The target was a DUF6572 domain-containing protein from Pseudomonas.

Target sequence: MPLDNPGVIDLVSLSPTANEVIVHIVATEPWGEVQLFQLQEKLKGTVAFTADGQLERDYPEATGKQKAIEIRTDFPTSESVEKFISAARKHWCDPEGVRLSVIVQGSHAI

Starting nanobody (VHH), numbered sequentially along the chain: QVQLVETGGGLVQPGGSLRLSCAASGFNFKRHDMGWARQVPGKGLEWVSYIRFTGRKSYQDSVKGRFTISRDNAKSTVYLQMNSLKPEDTAVYYCATSYISLPSFEETVSWGQGTQVTVSS

Predicted starting complex, target first:
Amino acid sequence: MPLDNPGVIDLVSLSPTANEVIVHIVATEPWGEVQLFQLQEKLKGTVAFTADGQLERDYPEATGKQKAIEIRTDFPTSESVEKFISAARKHWCDPEGVRLSVIVQGSHAI
Amino acid sequence: QVQLVETGGGLVQPGGSLRLSCAASGFNFKRHDMGWARQVPGKGLEWVSYIRFTGRKSYQDSVKGRFTISRDNAKSTVYLQMNSLKPEDTAVYYCATSYISLPSFEETVSWGQGTQVTVSS
């Protein structure tokens, strides 16, 4: 559901303790080829949102804060998803000063 | 399939200007990094400038302050404005895009056919 809407920002939150704005990507399905493709498209759109000034236009309170993207998944990531996330962090997020993290949540978390 | 078509090359005197254009098709342009490289006669291929899908720009030191890269996502076109041209800028200029391929996650680069820039008295 959320991953199949790559042009939609799922959630934005402000971290009161880290002076950080967090843009969330929500993944609610088991990881497969379709979900990985959807993650690639969603993450690219989300990095652009955080880095091109649109975040600050939509959320003025984000101005001057450290930016982060958090992938919240209901299911543990696969090896191929982890490799993709590592490449995306290196090639897309780090150059823009954007922190990228993954959190496994819900009934399928350890 | 990725297609990149460069235009705008030509002959120009030292100190002159040219604007290169690269029309792109076959991919989601606004989500791709774009760049320019050049093949100088008798030398290898070298990167000149790139512009990320986020709009962040980078230049090799020898062209900083003289060249400006830009993109128009509505036209799927990337530009290279070249000012204060020098004879050492003489080269074939190639447009490029790069992307991470699934499932390998290896970065690959796709190239245009190139456009000649000649800076001569």

All structures and effects on binding were computed predictions, not measurements.

The first design combined the binder mutations Arg52Ala in CDR2 and Phe105Tyr in CDR3. Arg52 had only grazed target His91, Pro95 and Glu96, while Phe105 had rested against target Lys83 and Phe84. Predicted binding was essentially unchanged, and the starting design was retained. Ala52 kept a faint contact with Glu96, and Tyr105 met the same residues as the phenylalanine, suggesting that the added hydroxyl offered little.

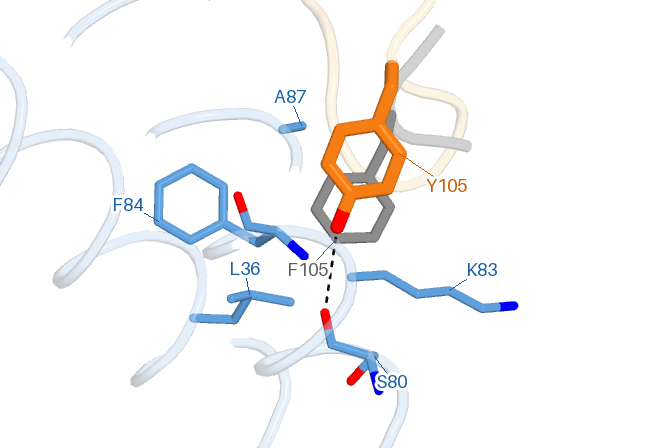
Phe105Tyr, with the old side chain in gray, the new one in orange, and target residues including Lys83, Phe84 and Ala87 in blue. Each close-up shows one of several predicted models, with close polar atoms joined by dashes; the description keeps to bonds found in a majority of the models.

Thr54Asn altered a CDR2 residue that lay against target Ala51 and Glu96 and formed a hydrogen bond to the latter. The mutation was computed to be unfavorable relative to the starting design. The variant could not be placed reliably on the target, so its contacts were unknown. Asparagine can also donate hydrogen bonds, but it may have lacked the shape to reach Glu96 while fitting beside Ala51.

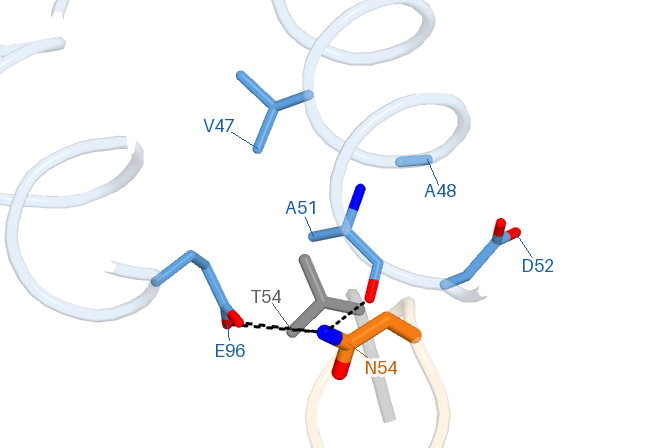
Thr54Asn near target Val47, Ala48, Ala51, Asp52 and Glu96.

The next design paired Arg31Asn in CDR1 with Thr54Arg. Arg31 had contacted target Lys44 and Gly45, with a backbone hydrogen bond to Lys44, and Thr54 had bridged target Ala51 and Glu96. This was a poorer predicted binder than the starting design. No dependable binding arrangement emerged. Although arginine complements the charge of Glu96, it may have been too bulky for the threonine's site; the CDR1 mutation could also have contributed.

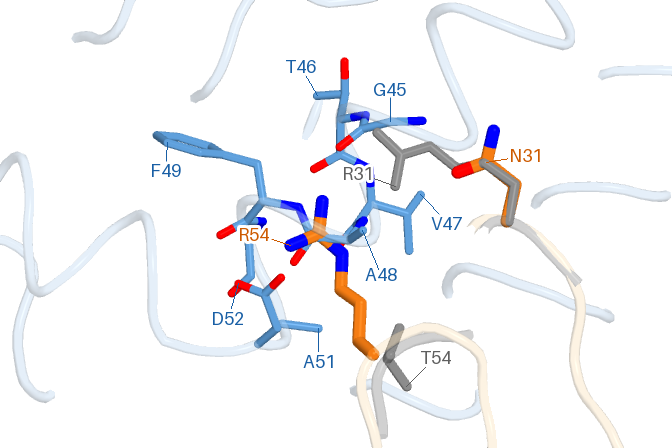
Thr54Arg and Arg31Asn overlaid on the earlier design's pose, with target residues including Gly45, Ala48, Ala51 and Asp52.

Thr54Leu and Arg56Lys together changed two CDR2 partners of target Glu96, the threonine that hydrogen-bonded to it and the arginine that formed a salt bridge with it. The result was a predicted loss against the starting design, and the binder's position was uncertain. Leucine has no hydroxyl, and lysine keeps the charge without arginine's broad hydrogen-bonding group, so either could have loosened the hold on Glu96.

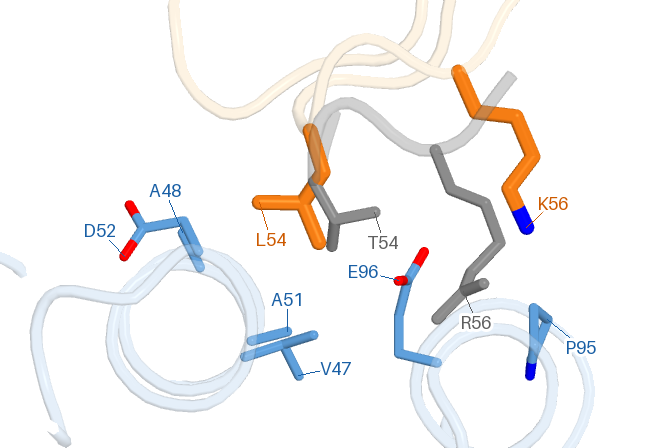
Thr54Leu and Arg56Lys with target residues including Ala51, Pro95 and Glu96.

Thr54Asp was then combined with Ile100Val, which shortened a CDR3 side chain that touched target His91. The calculation disfavored the pair, leaving the starting design as the best so far. The modelled complex was too uncertain to assign contacts. Replacing a hydrogen-bond donor with a negative charge beside target Glu96 was a plausible cause, although the valine's effect was not separated.

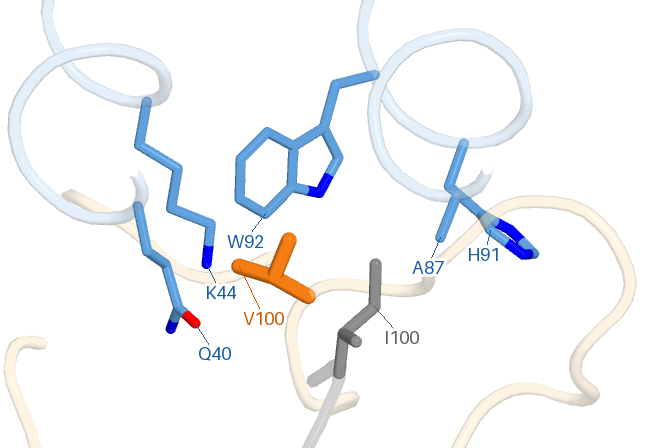
Ile100Val overlaid on the earlier design's pose, with target residues including Ala87, His91 and Trp92.

Leu102Ile moved the branch point of a CDR3 side chain that sat against target Gln40 and Phe84. The mutation was computed to be about neutral and was not carried forward. Ile102 kept both contacts and reached target Leu36, while binder Arg52 gained a hydrogen bond to the backbone of target His91. The site appeared to accept either aliphatic residue, and the added contacts brought no evident benefit.

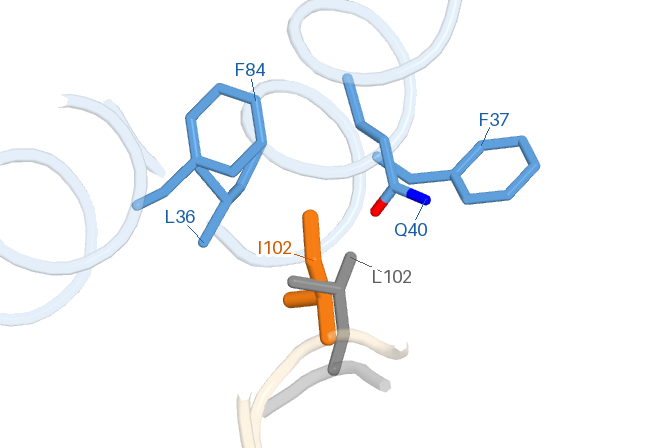
Leu102Ile among target Leu36, Phe37, Gln40 and Phe84.

Phe105Gly removed the CDR3 ring that had lain against target Lys83 and Phe84. Predicted binding was improved, and this became the best design so far. Gly105 only brushed target Lys83 and Ala87, but binder Ile100 gained contacts with target Phe84 and Ala88, and binder Arg52 formed a hydrogen bond to the backbone of target His91. Binder Arg31 lost its backbone hydrogen bond to target Lys44. Less bulk, or glycine's greater backbone freedom, may have let CDR3 settle more closely against the target helix.

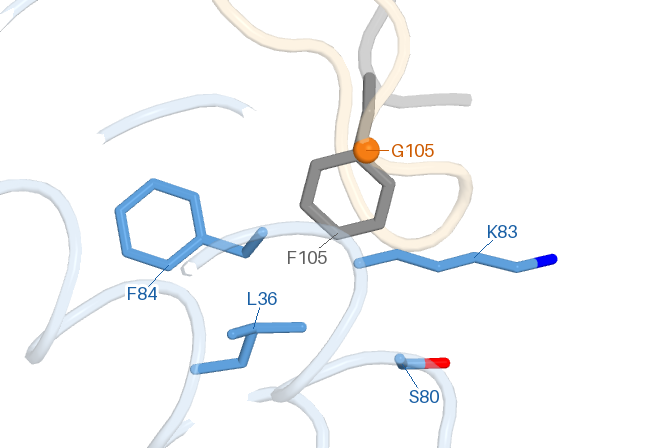
Phe105Gly beside target Leu36, Ser80, Lys83 and Phe84.

On the Gly105 background, Phe53Arg replaced a CDR2 ring that contacted target Lys44, Val47, Ala48 and Trp92. It produced a large predicted loss and was discarded. No reliable placement was found for the variant. Valine, alanine, tryptophan and the hydrocarbon stem of lysine make a mostly nonpolar site, which probably suited an aromatic ring much better than a charged group that is costly to remove from water.

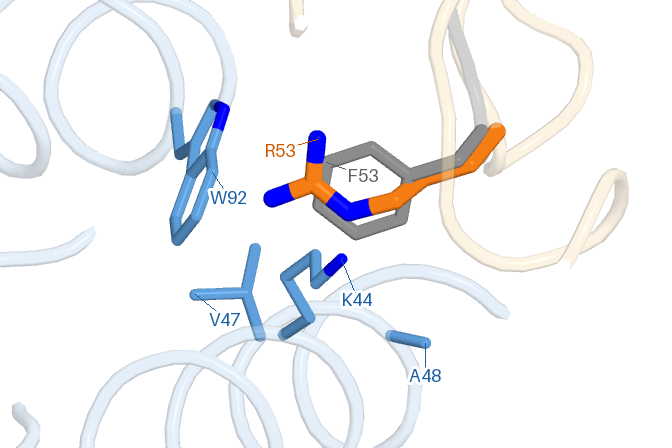
Phe53Arg overlaid on the earlier design's pose, with target Lys44, Val47, Ala48 and Trp92.

Two CDR3 mutations, Ile100Val and Glu107Tyr, were introduced together. In the best design so far, Ile100 touched target Phe84, Ala87, Ala88 and Trp92, and Glu107 lay against target His91. The pair was favored by the calculation, and both were carried forward. Val100 retained the isoleucine's partners except Ala88, Tyr107 stayed on His91, and binder Arg56 lost a hydrogen bond to the backbone of target Pro95. An aromatic ring may have offered the histidine a better packing surface, but neither mutation was tested alone.

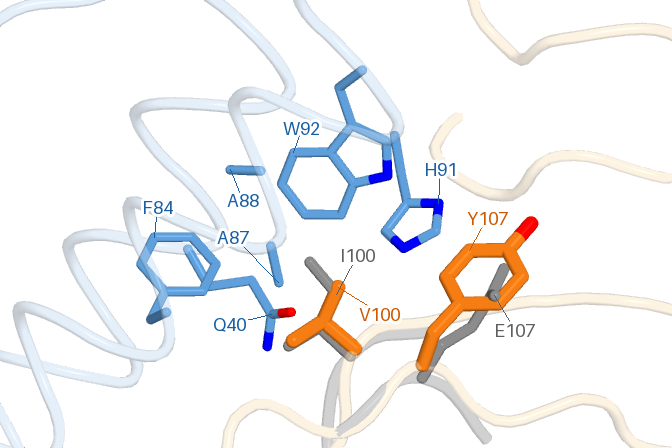
Ile100Val and Glu107Tyr with target residues including Phe84, Ala87, His91 and Trp92.

Ser104Thr added a methyl group to a CDR3 residue in marginal contact with target Lys83. Predicted binding was sharply reduced relative to the best design so far. Thr104 made no consistent contact, and the binder shifted. Its Val100 left target Phe84, Ala87 and Trp92 for His91, its Leu102 reached target Ala87, and its Arg52 formed a salt bridge with target Glu96. Branching near the backbone may have reshaped the loop, sacrificing nonpolar packing that the new contacts did not make up for.

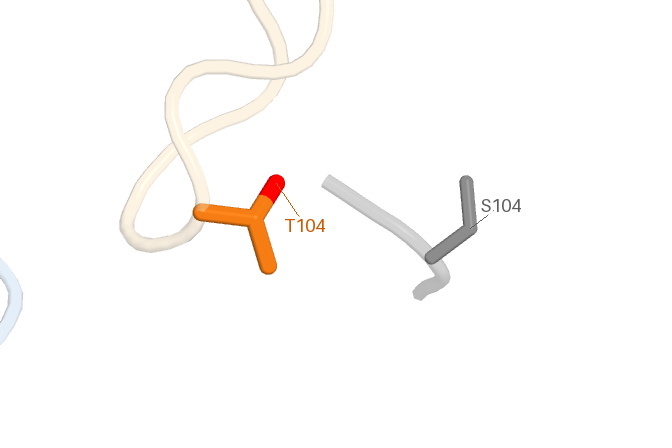
Ser104Thr, with the earlier binder overlaid on the variant's pose and no target residue near enough to be drawn.

Phe53Arg was tested again, now with Val100, Gly105 and Tyr107 in the binder. The phenylalanine still occupied the site formed by target Lys44, Val47, Ala48 and Trp92. The mutation was computed to be strongly unfavorable, and the complex was again poorly defined. The altered CDR3 apparently did not relieve the need for a nonpolar side chain here.

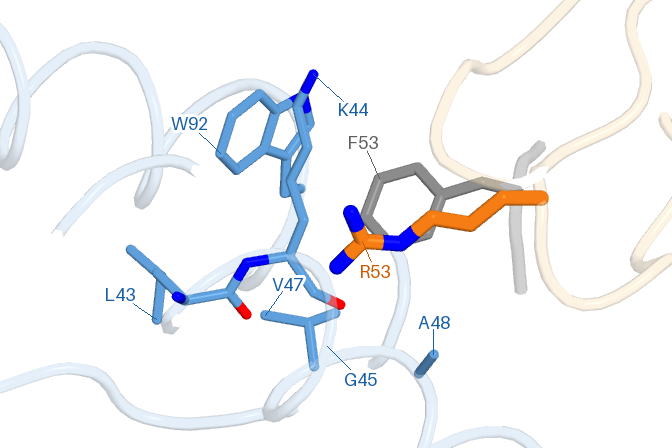
Phe53Arg superimposed on the earlier design's pose, with target residues including Lys44, Val47, Ala48 and Trp92.

Another design combined Lys57Ile in CDR2 with the reversion Val100Ile. Lys57 had no persistent target contact, whereas Val100 touched target Phe84, Ala87 and Trp92. The combination gave a predicted gain and became the best design so far. Ile100 recovered the contact with target Ala88, and Ile57, like the lysine, had no stable partner on the target. Fuller packing at position 100 was a plausible explanation, but an indirect contribution from position 57 could not be excluded.

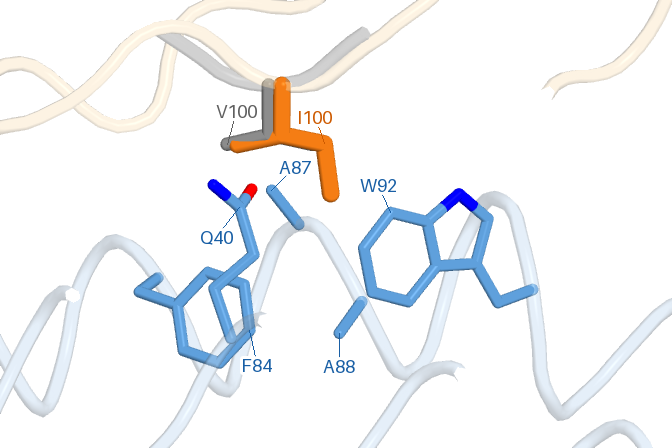
Val100Ile with target Gln40, Phe84, Ala87, Ala88 and Trp92.

Arg56Trp and Ile100Val were applied to that design. Arg56 had supplied the salt bridge to target Glu96, and Ile100 had nestled against target Phe84, Ala87, Ala88 and Trp92. The variant was a much poorer predicted binder, with no trustworthy binding geometry. Because valine had been accommodated at position 100 earlier, exchanging the salt bridge for a bulky neutral ring was the likelier cause, though it was not isolated.

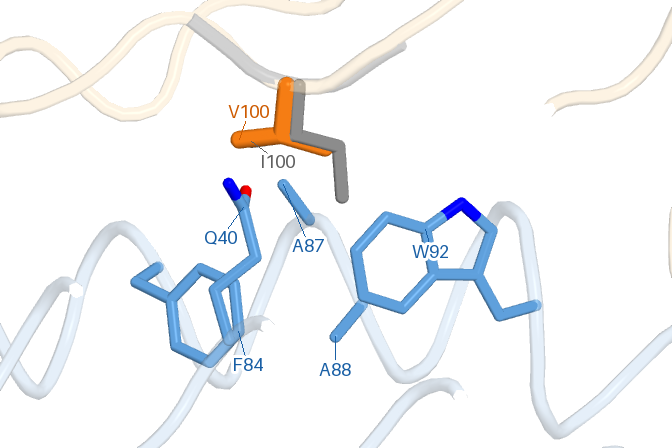
Ile100Val beside target Gln40, Phe84, Ala87, Ala88 and Trp92.

Arg31Glu reversed the charge of the CDR1 residue lying against target Lys44, and the accompanying Pro103Leu replaced a CDR3 proline that lightly touched target Leu36 and Ser80. The calculation strongly disfavored this design relative to the best so far. Its contacts could not be established. Glutamate might have been expected to attract Lys44, but any such benefit did not rescue the pair, and losing the proline may have disturbed CDR3.

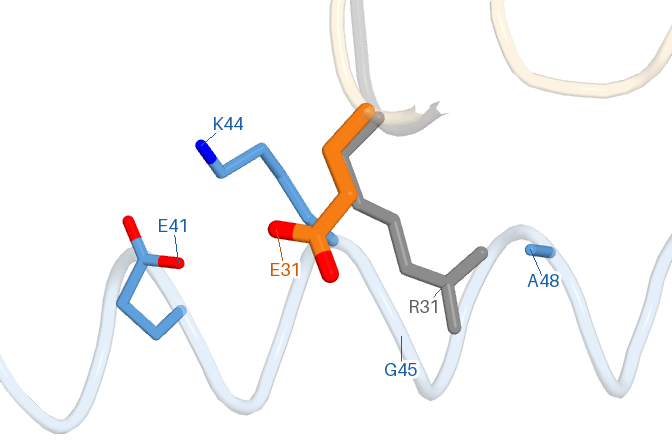
Arg31Glu near target Glu41, Lys44, Gly45 and Ala48.

Pro103Leu was then made alone in the best design so far, at the same peripheral site near target Leu36 and Ser80. A large predicted loss followed. Leu103 found no lasting contact, and neighboring binder Leu102 lost its packing against target Phe84. The proline's rigid ring probably helped to position Leu102. This mutation could account for the preceding result, so the effect of Arg31Glu remained unresolved.

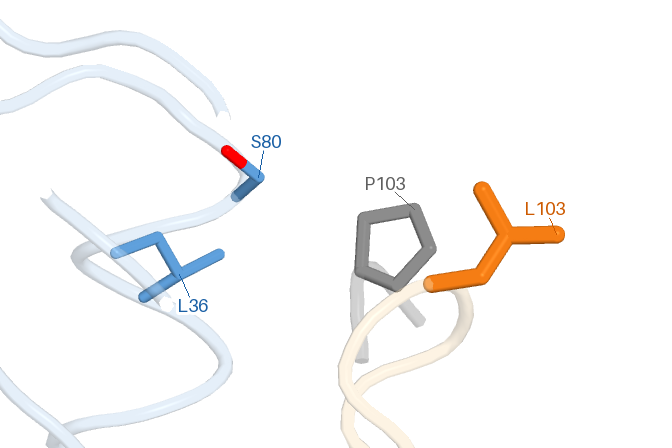
Pro103Leu with target Leu36 and Ser80.

Pro103Arg was paired with Tyr107Leu, changing both the proline that skimmed target Leu36 and Ser80 and the ring resting on target His91. Predicted binding was greatly reduced, and neither mutation was kept. Leu107 still contacted His91, but Arg103 did not engage the target consistently, and binder Leu102 again separated from target Phe84. The recurrence pointed to a role for proline in shaping the loop, although Tyr107Leu may have added to the loss.

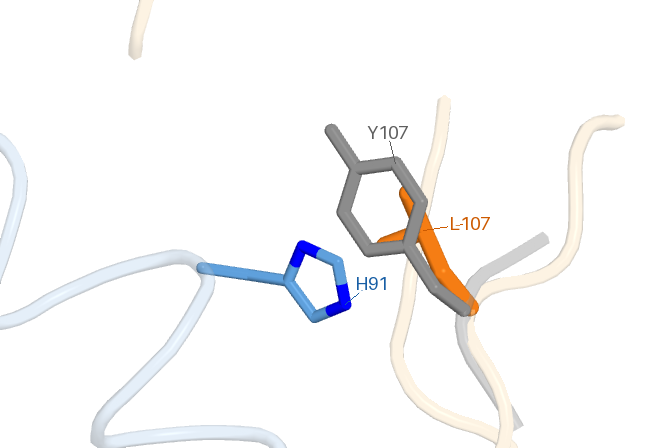
Tyr107Leu beside target His91.

The best design overall carried Lys57Ile, Phe105Gly and Glu107Tyr, with isoleucine restored at position 100. It was a far better predicted binder than the starting design, and its interface was modelled with moderate confidence.

Final sequence: QVQLVETGGGLVQPGGSLRLSCAASGFNFKRHDMGWARQVPGKGLEWVSYIRFTGRISYQDSVKGRFTISRDNAKSTVYLQMNSLKPEDTAVYYCATSYISLPSGEYTVSWGQGTQVTVSS

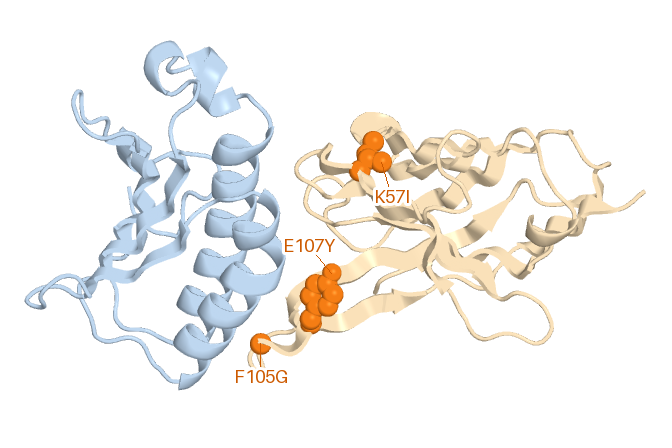
The whole final complex, with the target in pale blue, the binder in pale orange and the side chains that differ from the start as orange spheres.

The predictions favored a binder that laid nonpolar side chains against the target's helices and supplied polar partners for target Glu96. In CDR2, this meant aromatic Phe53 against target Lys44, Val47, Ala48 and Trp92, with small, hydrogen-bonding Thr54 and positively charged Arg56 at Glu96. In CDR3, it meant branched aliphatic residues: Ile100 against target Phe84, Ala87, Ala88 and Trp92, and Leu102 against target Leu36, Gln40 and Phe84. Valine at 100 and isoleucine at 102 were also accommodated. Binder Tyr107 and Arg52 met target His91, and binder Arg31 met target Lys44, but their individual value was not established.

The calculation also favored glycine at binder position 105 and retention of Pro103 and Ser104, residues that made little contact but probably set the shape of CDR3. The clearest changes to avoid were arginine at binder position 53, replacement of Pro103 and threonine at 104. Every design that replaced Thr54 or Arg56 was also disfavored, although most of that evidence came from paired mutations.